Client: Which surface of the target does this antibody Fv cover?

Consultant: It covers a glutamate-rich patch formed by a helix, neighbouring strands and several loops on the DNA mismatch repair protein MutT from Schleiferiaceae.

Client: Here is the target sequence: MGKRFSIRVYAIIDLDSANHILATREFYKGVEMVKFPGGGMQWGEGIFDALHRELSEELGLELYDAEQFYVYEKPIISVFDPEISVIPIYYRVYPKQSFEIRNNEILQLLPLSVSESSINLLTFENDRQAMLYYLKNFSKK

And here is the starting Fv: VH: EVKLVESEGGLVQPGSSMKFSCTASGFTFKYREMAWVRQVPGKGLEWVANINSNGGEIDYLDSLKSRFIISRDNAKNILYLQMSSLKSEDTATYYCARLPKKKFFRYWGQGTTLTVSS VL: DIVMTQSQKFMSTSVGDRVSVTCKASQNIYDEVAWYQQKPGQSPKALIYSASNRLSGVPDRFTGSGSGTDFTLTINNVQSEDLAYFCQQYDDLPLTFGGGTKLEIK

Folding the sequences together gives this model.
């Protein structure tokens, strides 16, 4: 097989309360993971297609638009496959009007306050840096 | 409501070909990974093949790879299994299934039976 | 290939009993196991994923446990229609199932 790159697309979704964004919580191999929703691009897939597919699968969410806002630039080796180098790309997403986000039976939904106190709740450094960038550039103080 | 309906099964002779279809409804088919799983009398459940949402990534059970072809028509919401050079050991109930990123089979069709007998 | 072994093919039990169905993987699969129920004349139905996470609509009398290589599905208050249970690993391809455990209900 050999070493390869994986493009991972993740979303920051503002909740209706305007001061919370959505994370997901799951346990993997006994370890809690709190992260932004998303996942890897498939072969032959565009970035927006991948984002839409991942959010549809994880959240039942449909989008009318998404804006790329952050690319994590430091090296990441996949925890699950040491031959995969991960490149996370972050989007602000805009759900279609009247679409409700419902609990996914496989992922626990976790609203996070839009504040620095929430950063340490995120498991991965790439998510923490994306959150920090989001707070500096898009949050209202 | 997720619904998966396999086409009618049949009785065929060894060496024949057969094609099953599975019509999907109640979800956005083009965003979901799909699979075929078969249940062999006396031997239990056996994974046959997976196909990702756009058909660009396909995995087969190695022993079936040369004879079985999984495909999908995202415009019609249909999953297919083309089977050729059928053998008696291919006798089974074939299930269409949908799976999440964690590759367990969350939703199953009702199953369709193939009998390969001389 | 990862072999999933359900050493008990049949288990005798009675309605209302507590039964434990076991599954052993041939290598560490962490928690990457799912459990299925199959009733006569029906397709399999997913019960549990990630060893212990119950799917929506599955009664709480079904409990999954274990990690690494040894996994258990515990069924409390066995029902007259509880017939067969299968484990399945999704740690690596090919995806493989246990041979199944059939409850013989008295």
């Amino acid at each position: 097989m050999g070493k390869r790159f994986s493009i991972r697309v993740y979303a920051i979704i503002d909740l209706d309360s305007a001061n919370h964004i959505l994370a997901t919580r799951e346990f993997y191999k006994g370890v809690e993971m709190v992260k932004f929703p998303g996942g890897g691009m498939q072969w032959g897939e565009g970035i927006f297609d991948a984002l839409h597919r991942e959010l549809s699968e994880e959240l039942g969410l449909e989008l009318y638009d998404a804006e790329q806002f952050y690319v994590y630039e430091k090296p990441i080796i996949s925890v699950f496959d040491p031959e995969i180098s991960v490149i996370p790309i972050y989007y602000r997403v805009y759900p279609k009007q009247s679409f409700e986000i419902r609990n996914n039976e496989i992922l626990q939904l976790l609203p996070l306050s839009v504040s620095e106190s929430s950063i340490n709740l995120l498991t991965f450094e790439n998510d923490r840096q994306a959150m920090l960038y989001y707070l500096k550039n898009f949050s209202k103080k | 409501e997720v619904k998966l309906v396999e086409s009618e099964g049949g009785l065929v002779q060894p060496g024949s070909s057969m094609k099953f279809s599975c019509t999907a409804s109640g979800f956005t088919f083009k965003y979901r990974e799909m699979a075929w799983v078969r249940q062999v009398p006396g031997k239990g459940l056996e994974w046959v093949a997976n196909i990702n949402s756009n058909g660009g990534e396909i995995d087969y059970l190695d022993s079936l790879k040369s004879r079985f072809i999984i495909s999908r028509d995202n415009a019609k919401n249909i999953l297919y299994l083309q089977m050729s050079s059928l053998k008696s050991e291919d006798t089974a109930t074939y299930y269409c299934a949908r799976l999440p990123k964690k590759k367990f089979f969350r939703y199953w069709g009702q199953g369709t039976t193939l009998t390969v007998s001389s | 290939d990862i072999v999933m072994t359900q050493s008990q093919k049949f288990m005798s039990t009675s309605v209302g009993d507590r039964v434990s169905v076991t599954c052993k993987a041939s290598q560490n699969i962490y928690d990457e196991v799912a459990w299925y129920q199959q009733k006569p004349g029906q397709s399999p139905k997913a019960l549990i994923y990630s060893a212990s996470n119950r799917l929506s609509g599955v009664p709480d009398r079904f409990t999954g446990s274990g990690s690494g290589t040894d996994f258990t599905l515990t069924i409390n208050n066995v029902q007259s229609e509880d017939l067969a249970y299968f484990c399945q690993q999704y740690d690596d391809l090919p995806l493989t199932f246990g041979g199944g455990t059939k409850l013989e209900i008295k």

Consultant: Every structure and binding effect we discuss is computed, not measured. H: and L: mark the binder's heavy and light chains, and target residues have no prefix. Numbering is sequential along each chain.

Client: What does the first step, H:K102R + L:N53R, do?

Consultant: It ranks better, and both mutations are kept. In CDR-H3, H:Lys102 has no stable partner, whereas arginine forms a salt bridge with Glu26, hydrogen-bonds to the Phe27 backbone and lies against Tyr28. Its broad guanidinium group plausibly lets it serve several partners at once. In CDR-L2, L:Arg53 reaches Phe27, which asparagine does not, so either mutation may contribute.

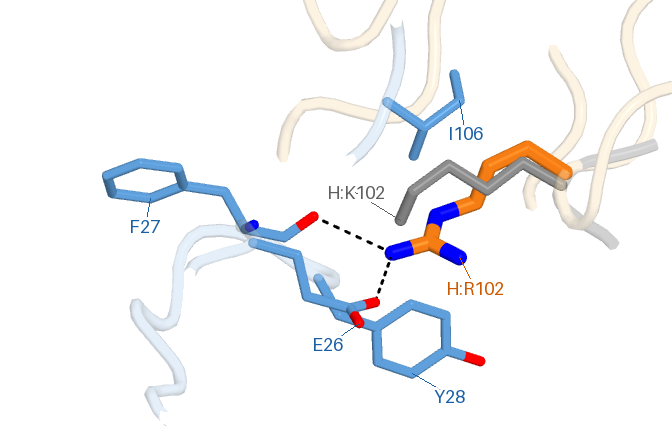
H:K102R near Glu26, Phe27 and Tyr28, with the old side chain gray, the new one orange and target residues blue. Each close-up shows one of several predicted models, with close polar atoms joined by dashes; some don't hold up in repeat predictions, and the text doesn't count them.

Client: How about H:Y31L + L:S56A?

Consultant: Predicted affinity is far lower. H:Tyr31 in CDR-H1 rests on helix residues Arg53 and Ser56, while L:Ser56 in CDR-L2 hydrogen-bonds to Glu105 through both backbone and side chain. The mutations remove a ring and that serine hydroxyl, but the variant cannot be placed reliably, so its contacts are unknown.

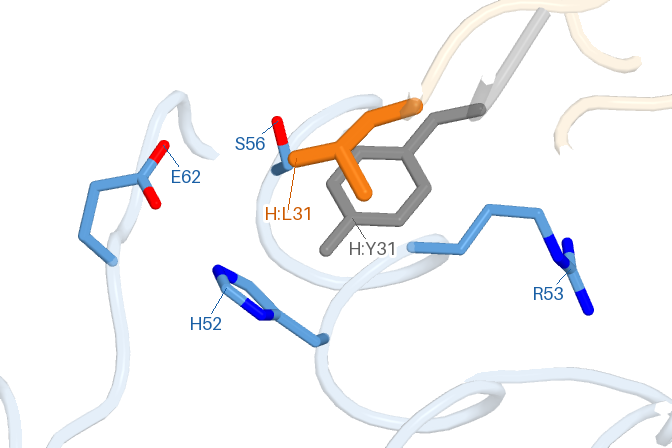
H:Y31L beside His52, Arg53 and Ser56.

Client: And H:Y31L + L:D92E?

Consultant: That ranks far worse. Leucine still meets the helix, at His52 and Arg53, and L:92 in CDR-L3 has no lasting contact with the target either way. Elsewhere, H:Ser53 and H:Asn54 lose hydrogen bonds and H:Pro100 leaves Ile106, although new bonds form. This exchange does not clearly explain so large a drop.

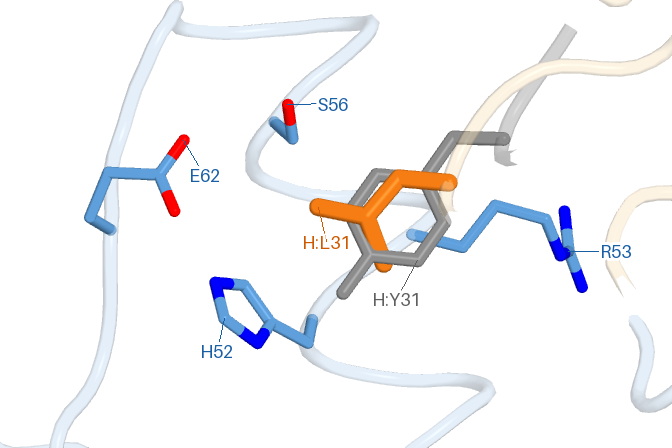
H:Y31L with His52, Arg53, Ser56 and Glu62.

Client: What about combining them as H:Y31L + L:S56A + L:D92E?

Consultant: The combination is predicted to bind far worse, so the first step's design stays. The tyrosine ring on the helix and the serine hydroxyl at Glu105 are again absent, and no dependable structure shows what replaces them.

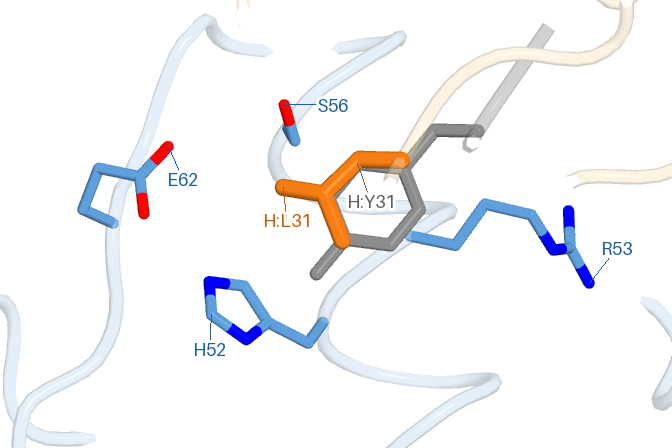
H:Y31L next to the helix bearing His52, Arg53 and Ser56.

Client: What happens with H:R102L + L:Y49L?

Consultant: It ranks worse. H:Leu102 touches Ile106 but gives up arginine's links to Glu26, Phe27 and Tyr28. In the framework, L:Tyr49 hydrogen-bonds to the backbone of Glu105 and Ile106, whereas leucine only grazes Glu105. Lost polar bonds at both sites probably outweigh the gains elsewhere, including a salt bridge from L:Glu32 to Lys29.

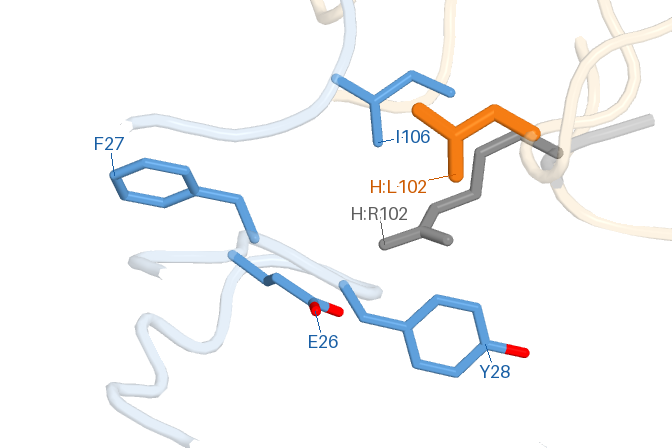
H:R102L among Glu26, Phe27, Tyr28 and Ile106.

Client: How does H:Y31I + L:R53E fare?

Consultant: It is expected to reduce affinity sharply. Tyrosine's packing on the helix and L:Arg53's contact with Phe27 are both at stake, and no trustworthy arrangement emerges. Putting a negative charge near an acidic surface may cause repulsion, but that is an inference.

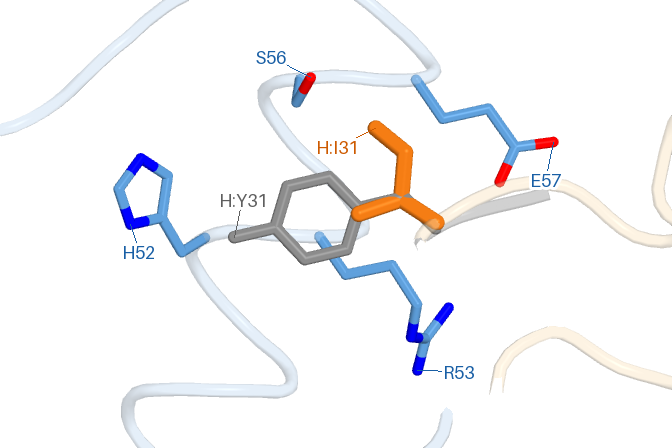
H:Y31I laid onto the earlier design's pose, near His52, Arg53, Ser56 and Glu57.

Client: And L:Y49N + L:S56A?

Consultant: Predicted affinity is higher, making this the best design so far. The smaller L:Asn49 keeps a hydrogen bond to the Glu105 backbone while releasing Ile106. L:Ala56 loses the hydroxyl bond but still holds Glu105 through its own backbone. Meanwhile H:Arg102 gains Ile106, and L:Arg53 trades Phe27 for the Glu105 backbone. Removing the bulky tyrosine may let these neighbours settle around the loop, though neither mutation is tested alone.

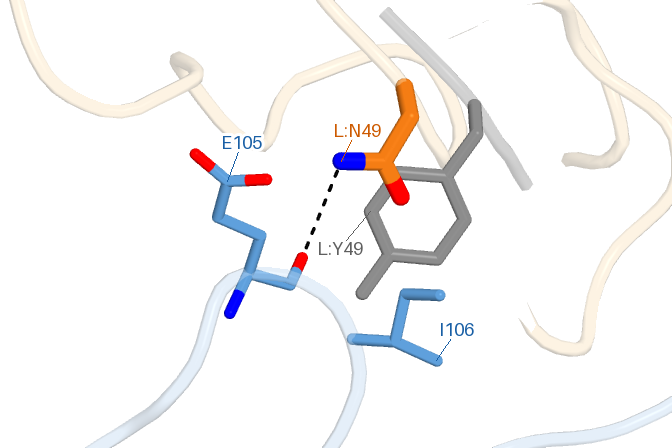
L:Y49N beside Glu105 and Ile106.

Client: On that background, what does H:Y31L + H:R106T give?

Consultant: It ranks far worse. H:Arg106 in CDR-H3 forms a salt bridge with Glu105, which short, neutral threonine cannot reproduce, and the tyrosine covering His52, Arg53 and Ser56 goes too. The missing charge is a reasonable suspect, but the variant's placement is too uncertain to confirm it.

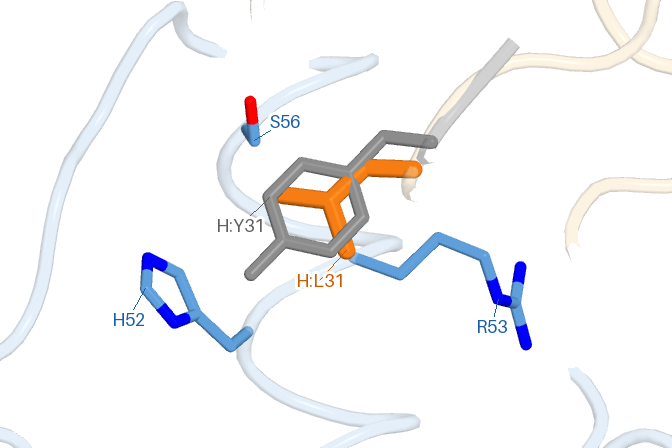
H:Y31L facing His52, Arg53 and Ser56.

Client: What about H:F104H + L:N49D?

Consultant: This pair is predicted to bind far worse. H:Phe104 in CDR-H3 makes a nonpolar contact with Ile106, and L:Asn49 bonds to the Glu105 backbone. Without a reliable complex, I can only infer that histidine is too polar for the first job, or that aspartate sits poorly beside a glutamate.

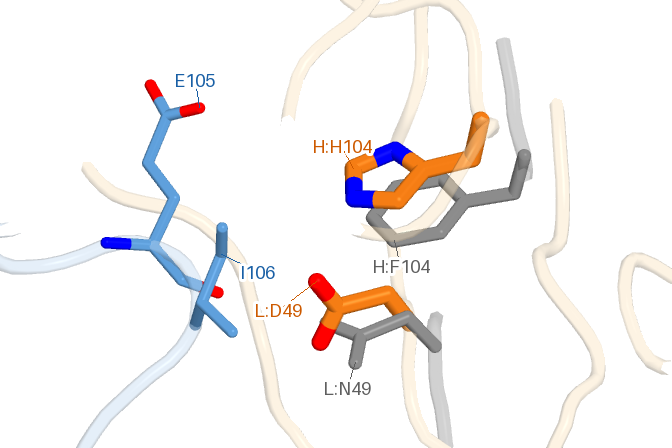
L:N49D + H:F104H around Glu105 and Ile106.

Client: How does H:N54K + H:R106L + L:D91T compare?

Consultant: Predicted affinity is much lower. In CDR-H2, H:Lys54 still touches Gln42 but lacks asparagine's bond to the Trp43 backbone. H:Leu106 loses the salt bridge to Glu105, and L:Thr91 in CDR-L3 loses the one to Lys29. The bridge from H:Arg102 to Glu26 also disappears, so weakened charge pairing is a likely cause.

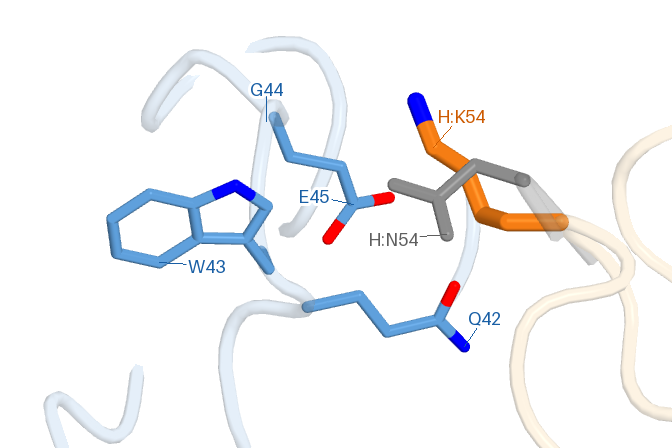
H:N54K by the loop of Gln42, Trp43, Gly44 and Glu45.

Client: And H:R32F + H:K101G?

Consultant: That ranks far worse. H:Lys101 in CDR-H3 pairs with Glu54 and Glu58 and bonds to the Gly38 backbone, while H:Arg32 in CDR-H1 leans on Glu57. The new geometry is unresolved, but removing two positive charges from this acidic helix is probably costly, and glycine has no side chain to fill the gap.

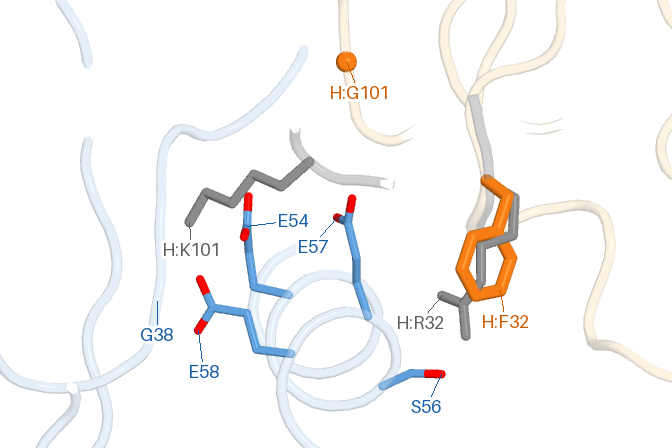
H:K101G + H:R32F laid onto the earlier design's pose, with Gly38, Glu54, Glu57 and Glu58.

Client: What comes of H:S53Q + L:L55N?

Consultant: It is expected to reduce affinity. H:Gln53 in CDR-H2 keeps serine's hydrogen bond to Gln42 and also reaches the target's Arg53. L:Asn55 in CDR-L2 sits against Glu105 as leucine does. The contacts do not account for the decline.

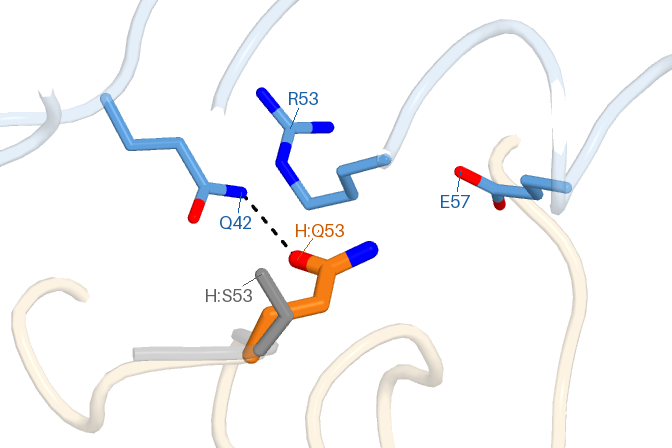
H:S53Q near Gln42, Arg53 and Glu57.

Client: What about H:Y31D + L:E32Q?

Consultant: It ranks worse. H:Asp31 retains only Arg53 of tyrosine's helix partners. In CDR-L1, L:Gln32 lies against Tyr28 and Lys29 but drops glutamate's hydrogen bond to the Lys29 backbone. Either the reduced helix coverage or the lost bond could be responsible.

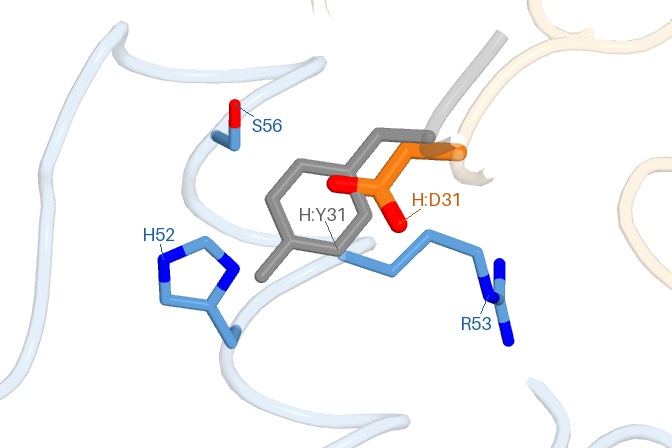
H:Y31D alongside His52, Arg53 and Ser56.

Client: And H:Y31R + L:Y30E?

Consultant: Predicted affinity falls steeply. Both tyrosines supply packing, H:Tyr31 on the helix and L:Tyr30, in CDR-L1, on Lys29. Flexible charged side chains may replace those surfaces poorly, and arginine would sit near the target's Arg53, but there is no credible bound structure to check.

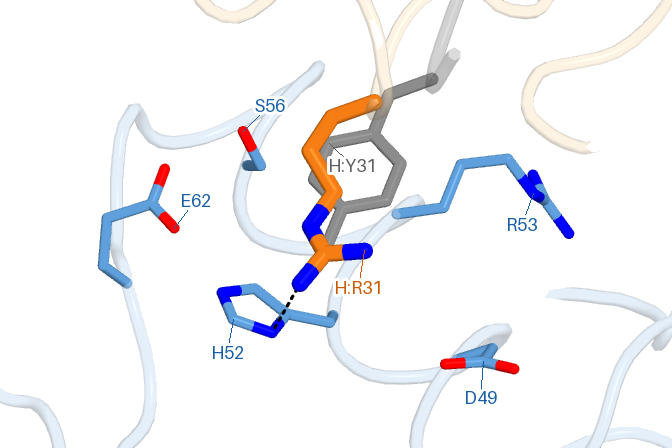
H:Y31R with Asp49, His52, Arg53, Ser56 and Glu62.

Client: How does L:Y30D + L:R53N do?

Consultant: It is predicted to bind far worse. L:Arg53 now hydrogen-bonds to the backbone of Asn104 and Glu105, which the original asparagine may be too short to reach. Aspartate also removes the ring beside Lys29. The variant has no well-defined placement, and the two effects cannot be separated.

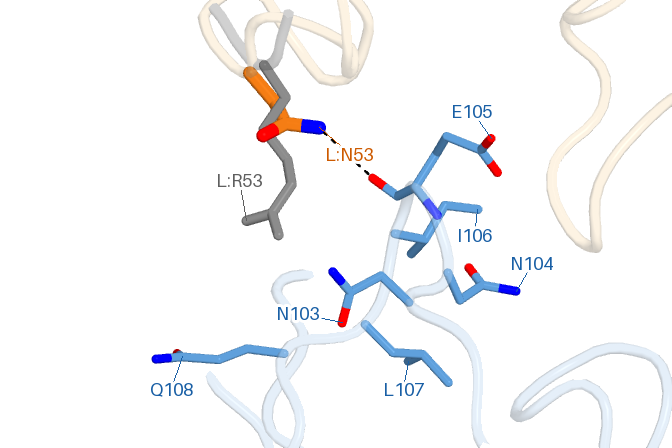
L:R53N beside Asn104, Glu105, Ile106 and Leu107.

Client: What does H:Y31L + H:G56L + L:D91G do?

Consultant: It ranks better and becomes the best design so far. H:Leu56 in CDR-H2 rests on Trp43, where glycine has no regular contact. H:Leu31 keeps His52 and Arg53, and H:Arg32 picks up a hydrogen bond to Ser56. L:Gly91 gives up aspartate's salt bridge and backbone bond to Lys29. New hydrophobic packing on tryptophan may outweigh that loss, though no variant isolates it. H:Y31L is evidently tolerable in this company, despite its earlier results.

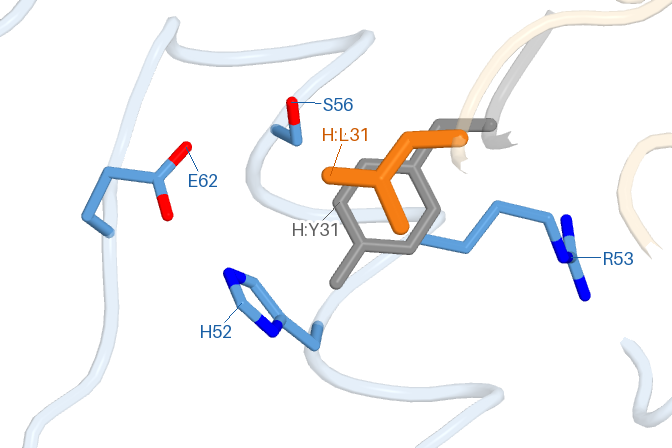
H:Y31L shown with His52, Arg53, Ser56 and Glu62.

Client: And H:F104L + L:A56S?

Consultant: Predicted affinity is far lower. H:Leu104 no longer holds Ile106, and L:Arg53 loses both Ile106 and the Glu105 backbone. L:Ser56 bonds to Glu105 through its side chain in place of alanine's backbone bond. Given the histidine result, phenylalanine's combination of size and nonpolar character probably matters here.

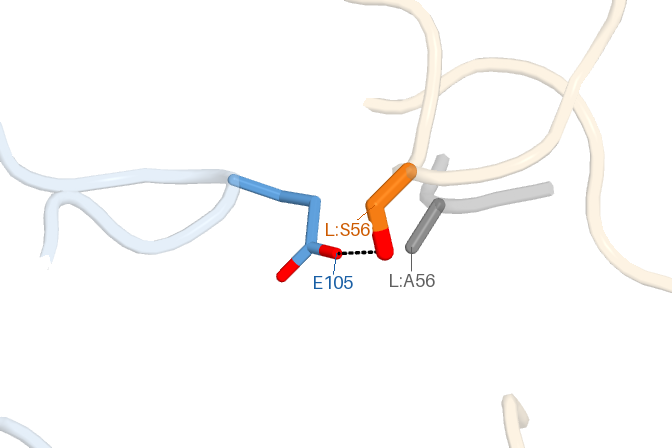
L:A56S next to Glu105.

Client: Which design is best overall?

Consultant: The design from the H:Y31L + H:G56L + L:D91G step, which also carries H:K102R + L:Y49N + L:N53R + L:S56A. It ranks far better than the start, and its interface is confidently predicted.

Its sequence is: VH: EVKLVESEGGLVQPGSSMKFSCTASGFTFKLREMAWVRQVPGKGLEWVANINSNGLEIDYLDSLKSRFIISRDNAKNILYLQMSSLKSEDTATYYCARLPKRKFFRYWGQGTTLTVSS VL: DIVMTQSQKFMSTSVGDRVSVTCKASQNIYDEVAWYQQKPGQSPKALINSASRRLAGVPDRFTGSGSGTDFTLTINNVQSEDLAYFCQQYGDLPLTFGGGTKLEIK

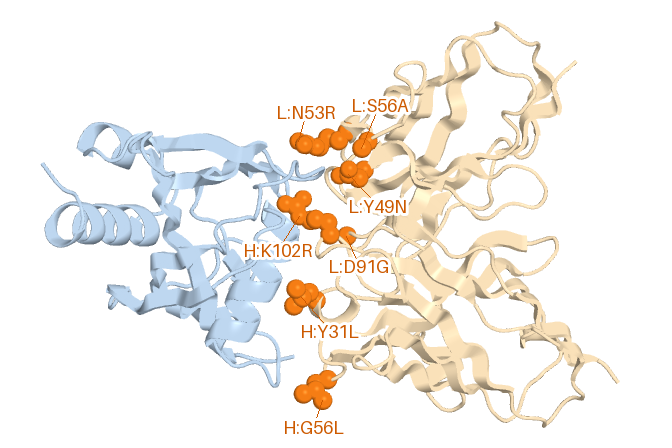
The whole final complex, with the target pale blue, the binder pale orange and side chains that differ from the start as orange spheres.

Client: So what does this target want from a binder?

Consultant: The predictions favor long, positive CDR-H3 side chains facing its glutamates: H:Lys101 at Glu54, H:Arg102 at Glu26 and H:Arg106 at Glu105. Around them, they favor packing from H:Phe104 on Ile106, H:Leu56 on Trp43 and L:Tyr30 on Lys29. H:31 can meet the helix with tyrosine or, in some combinations, leucine.

They also favor hydrogen bonds to exposed loop backbone, from H:Asn54 to Trp43 and from L:Asn49 and L:Arg53 to Glu105. Alanine suffices at L:56, where the main chain makes the bond.

They argue against stripping CDR-H3 of its positive charges, replacing H:Phe104, or placing acids at L:30, L:49 or L:53. Because the mutations come in groups, each preference remains an inference about its position.